Sequence variants of a minibinder against Csm4

The target is the CRISPR system Cms protein Csm4 from Pseudomonadota.

Target sequence: MQAYKLILRPETAFGTPLVGDTLFGQICWGIVEQYGTETLKNCLQGYTENRPFLVVSDAFPEGFLPLPALPSDYWQEGAETDRKKLKKKQWLPESALGSDSRLWQQQALSSADISPNLVGSHRQPHNSLNRQTHTTGAGGQFAPHESEQIWYGSGSLWTVYCLLDEGRLKKEQLQQVLENTGRSGYGRDASAGLGKFSLEAFEESDLFQCHAAGNAVFTLAASCPQGLGYNPERSYYHTQTRFGRHGNIQARSSRPFKQPVLMAQTGAVFSGTAAGSPYIGQGIGGVSLSQPQAVHQGYAPALFFDLNTEALN

Starting binder sequence: MKKRPYYARILEDENGNEYVDAKLGNIFIIIPENLYEGYDNIVDAVRDIAKTFFGHDVPDEKLEEIEPDED

All structures and binding outcomes described here are computational predictions, not measurements.

1. The binder mutations Y19→H, I27→M and F28→L are together predicted to weaken binding greatly. In the starting design, binder F28 pairs its backbone with target Y237 and T239 and rests against H238, while binder I27 and Y19 meet target Y237 and F142, respectively. The variant cannot be placed reliably on the target, so the loss cannot be traced to one contact. The starting design remains the running best.

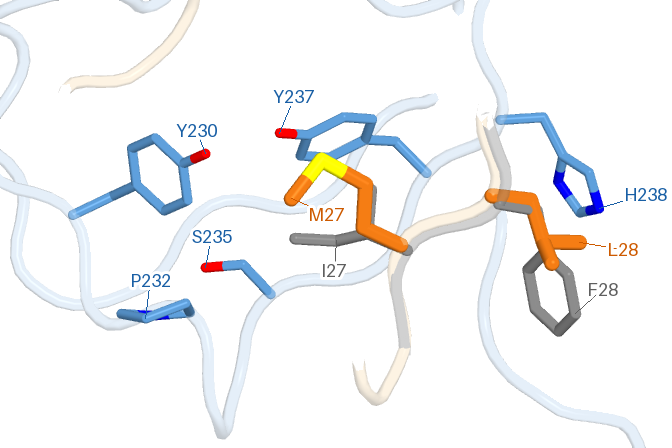
I27→M and F28→L overlaid on the earlier pose near target Y237 and H238, with old side chains in gray, new ones in orange and target residues in blue. Here and below, any dashes link polar atoms that lie close in one sampled model; the text counts only contacts that most of the models share.

2. In the variant with N26→Q and F28→T, the predicted interaction is much weaker, and both mutations are discarded. Binder loop residue N26 originally hydrogen-bonds to the backbone of target E233 and lies against Y236. The variant has no dependable pose. Like trial 1, it removes the aromatic ring at position 28 in the binder's third strand, a possible shared cause.

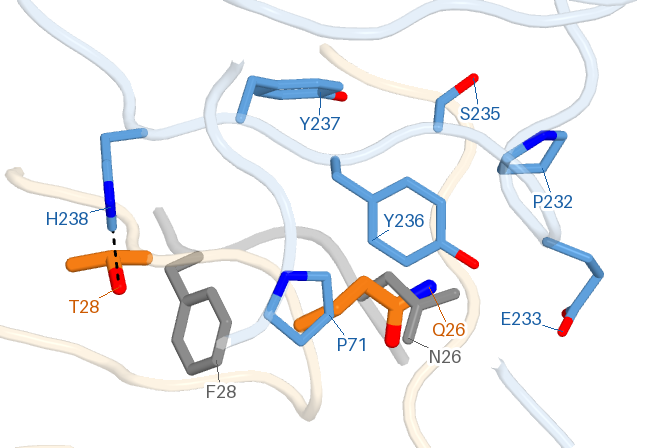
N26→Q and F28→T near target E233, Y236 and H238.

3. With T52→L and F53→K, the binder is predicted to hold the target far more firmly, and this variant becomes the running best. In the binder helix, T52 had a backbone hydrogen bond with target Q226, and F53 lay against target V261 and L262. Their replacements only graze the target. The binder shifts and its I27 gains contact with target P232, but the contacts do not readily explain so large a gain.

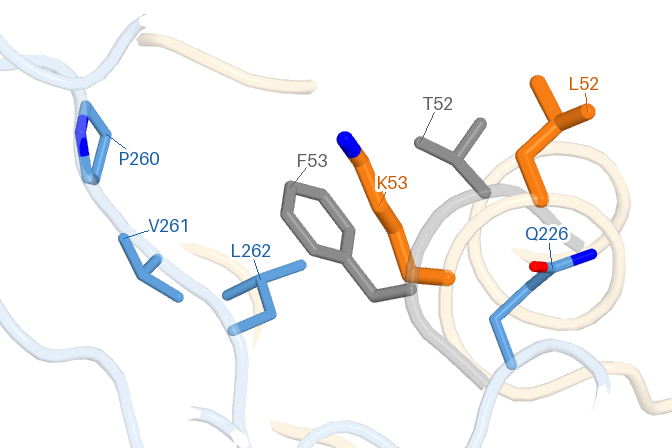
T52→L and F53→K near target Q226, V261 and L262.

4. The F28→V variant falls far short of the running best in predicted binding and is not kept. The pose shifts, yet valine retains the backbone pairing with target Y237 and T239 and still touches H238. This single mutation suggests that strand pairing is not enough, and that H238 is better matched by a broad aromatic face than by a small branched group.

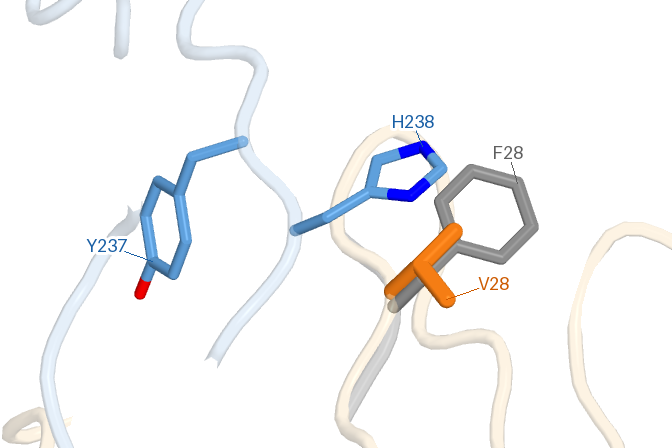
F28→V beside target Y237 and H238.

5. Against the running best, N26→L, F54→T and H56→Y are predicted to give a much poorer binder, and all are dropped. Binder helix residue F54 normally sits among target P225, Y237, T239, L262 and M263, with binder H56 against target P232. No reliable pose emerges for the variant. Threonine may underfill the largely nonpolar pocket, and leucine lacks the hydrogen-bonding amide of N26, but these effects are not separated.

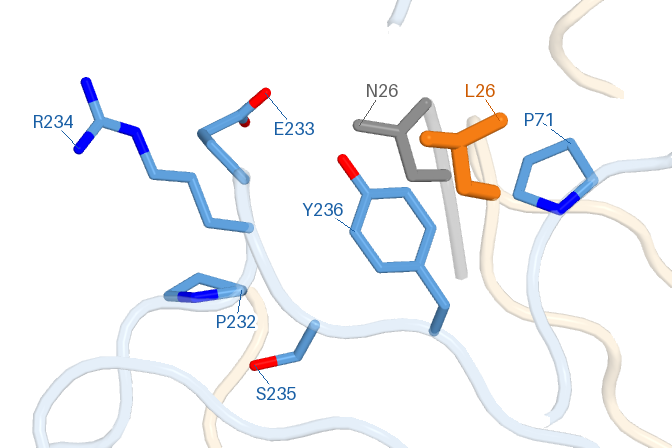
N26→L near target E233 and Y236.

6. In this binder, I29→Q with F54→T sharply reduces predicted binding, leaving the running best unchanged. Binder I29, in the third strand, previously leaned on target T239, and the variant's placement is uncertain. Both mutations put polar groups where hydrophobic side chains met the target. The recurrence of F54→T implicates the pocket without isolating it.

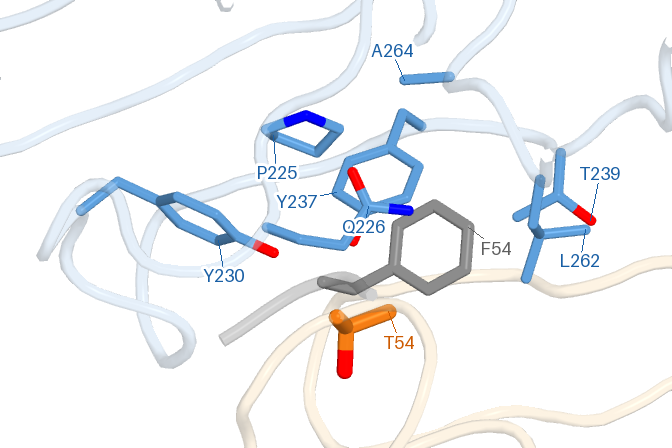
F54→T among target P225, Y237, T239 and L262.

7. In the computational screen, H56→V is predicted to strengthen binding, and it is carried forward. Both side chains contact target P232 from a binder loop, but valine may better suit the nonpolar proline ring. As the pose adjusts, binder N26 gains a backbone-to-backbone hydrogen bond with target Y237, apparently extending the strand pairing, while binder I49 loses contact with target L262.

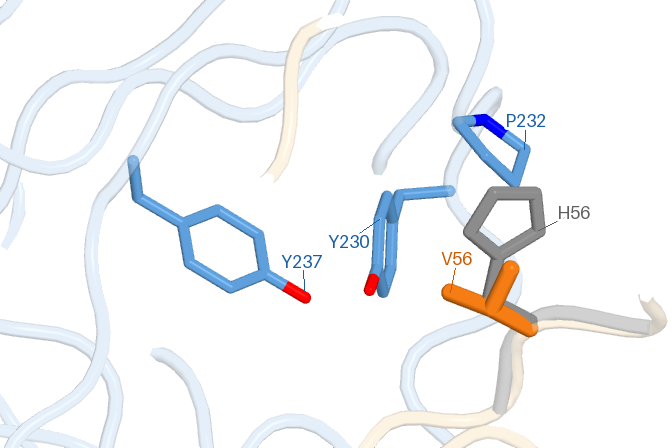
H56→V near target Y230, P232 and Y237.

8. In the variant with N15→Q and F28→A, the modelled interaction is greatly weakened, and neither mutation is retained. Binder position 15 makes no lasting target contact in either form. A28 keeps its backbone bonds and touches target H238, but the binder moves and its N26 no longer pairs with target Y237. Given trial 4, loss of the ring is the likely cause.

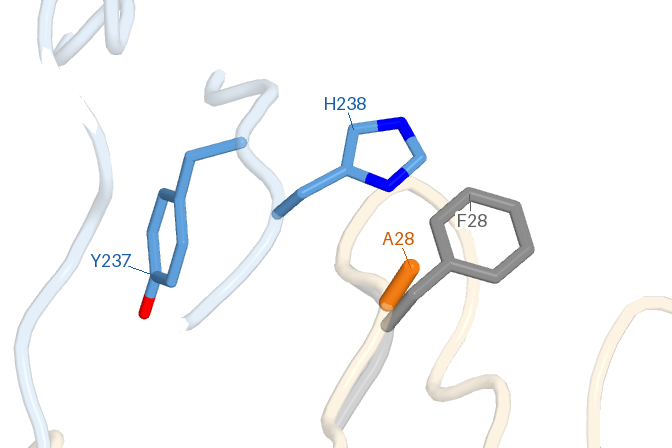
F28→A beside target Y237 and H238.

9. With I30→K and V56→H, the binder is expected to hold the target less firmly, so the running best stands. Binder strand position 30 keeps its backbone bond to target T239 and exchanges contact with G137 for Q141 and F142. Binder H56 still meets target P232. Reversing the mutation of trial 7 could account for the decline, leaving the effect of lysine unclear.

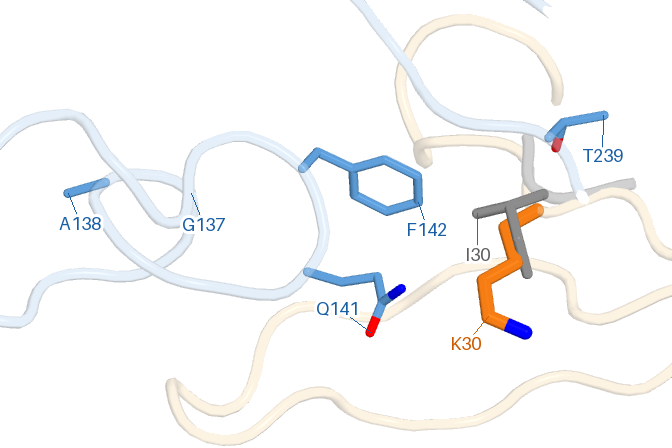
I30→K near target G137, Q141, F142 and T239.

10. The variant with N34→A, F54→L and D60→K outperforms the running best in predicted binding and replaces it. Binder L54 loses target M263 but keeps the other pocket contacts and the backbone bond to Y230. Binder loop residue A34 settles against target I249, whereas N34 only brushed F257 and P260; binder position 60 stays outside the interface. In the shifted pose, binder K53 takes over from L35 against target L262, and binder V56 reaches target Y230. No single mutation can be credited.

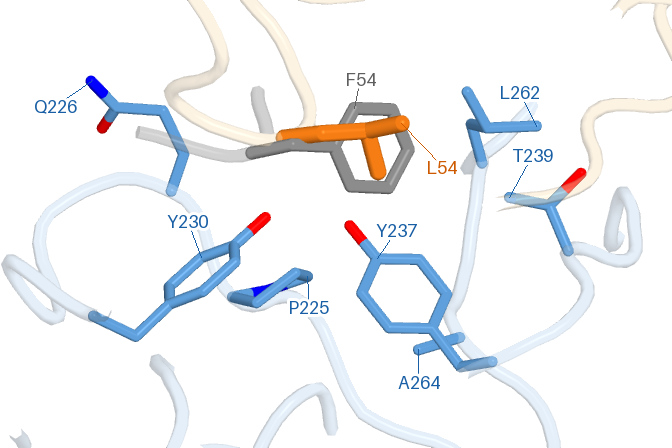
F54→L among target P225, Y230, Y237, T239 and L262.

11. Against the running best, L54→Y is predicted to produce a far poorer binder, so leucine stays. Tyrosine preserves the pocket contacts, reaches target M263 and hydrogen-bonds to its backbone, but the pose changes and binder V56 loses target Y230. Because phenylalanine is accommodated here, the added hydroxyl is the probable difficulty: fitting and burying it may cost more than its hydrogen bond returns.

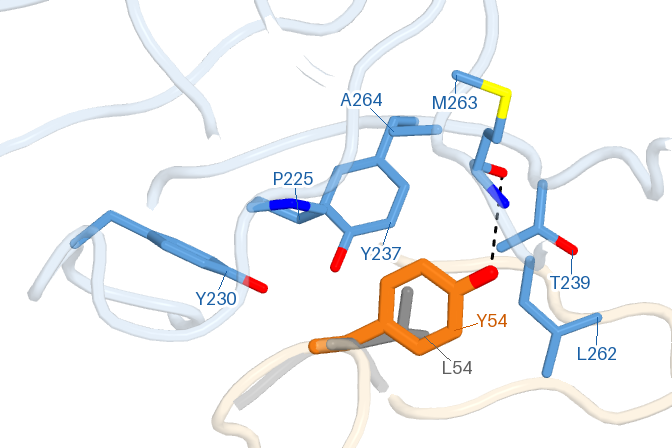
L54→Y among target P225, Y237, L262 and M263.

12. In this binder, F28→Y with K53→Q scarcely alters predicted binding, and the pair is not adopted. Y28 maintains the strand pairing and the contact with target H238, consistent with a preference for an aromatic ring. Q53 stays against target L262 and adds a hydrogen bond to its backbone. Elsewhere, binder Y19 and I30 gain contact with target F142, while binder L54 loses target Y237, so gains and losses may cancel.

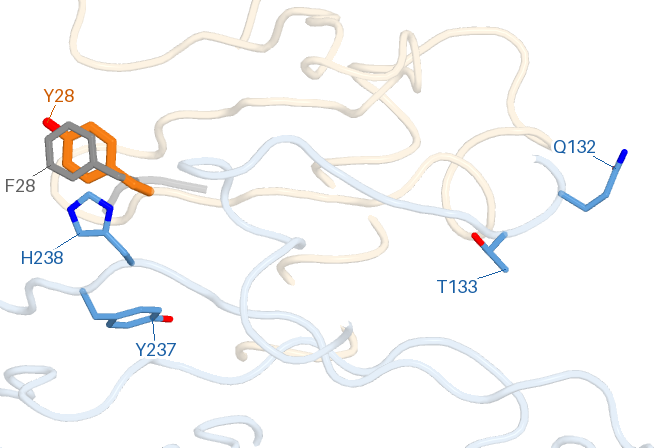
F28→Y near target Y237 and H238.

13. Y19→A and A34→I are predicted to leave binding about unchanged, and the running best is retained. Binder I34 gives up alanine's contact with target I249 and only skims F243 and P260. With the binder repositioned, its A19, in the second strand, and L11 gain contact with target F142, and its D13 hydrogen-bonds to the backbone of target Q141. These additions bring no evident net benefit.

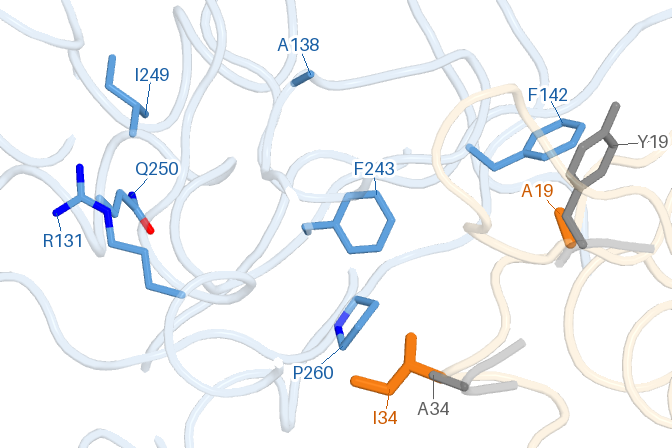
Y19→A and A34→I near target F142, F243, I249 and P260.

14. In the variant with E18→N and I30→A, the computed interaction is roughly preserved, and neither mutation is carried forward. Binder position 18 has no persistent target contact before or after. A30 keeps the backbone bond to target T239 and now touches F142, suggesting that this position contributes mainly through its main chain.

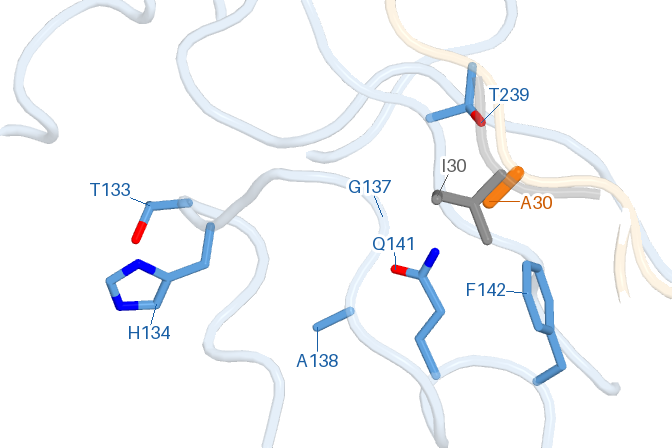
I30→A near target F142 and T239.

The best design overall comes from trial 10 and carries N34→A, T52→L, F53→K, F54→L, H56→V and D60→K. It is predicted to bind far better than the starting design, with a confidently modelled interface.

Final binder sequence: MKKRPYYARILEDENGNEYVDAKLGNIFIIIPEALYEGYDNIVDAVRDIAKLKLGVDVPKEKLEEIEPDED

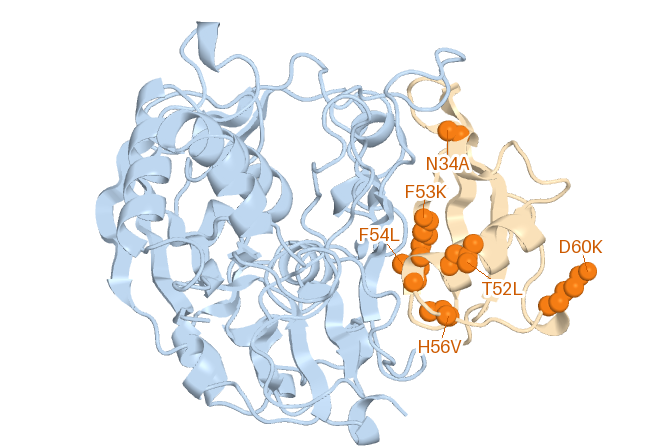
The final complex, with the target in pale blue, the binder in pale orange and side chains that differ from the start as orange spheres.

The predictions favor a binder whose residues 26 to 30 run alongside target Y236 to T239, joined by backbone hydrogen bonds. Binder position 28 needs an aromatic side chain against target H238: phenylalanine, or apparently tyrosine. Binder N26, I27 and I29 support this segment, although none is tested alone, while position 30 tolerates alanine. Further along, binder P32 meets target T241 and F243, and binder A34 and L35 meet target I249 and P260, respectively.

The predictions also favor a nonpolar leucine or phenylalanine at binder position 54, within the pocket formed by target P225, Y237, T239 and L262, and valine over histidine at position 56, against target P232. Binder position 53 accepts a flexible polar side chain such as lysine or glutamine. Mutations to avoid are small side chains at position 28 and tyrosine, and probably threonine, at position 54. Extra contacts around target F142 show no clear predicted advantage.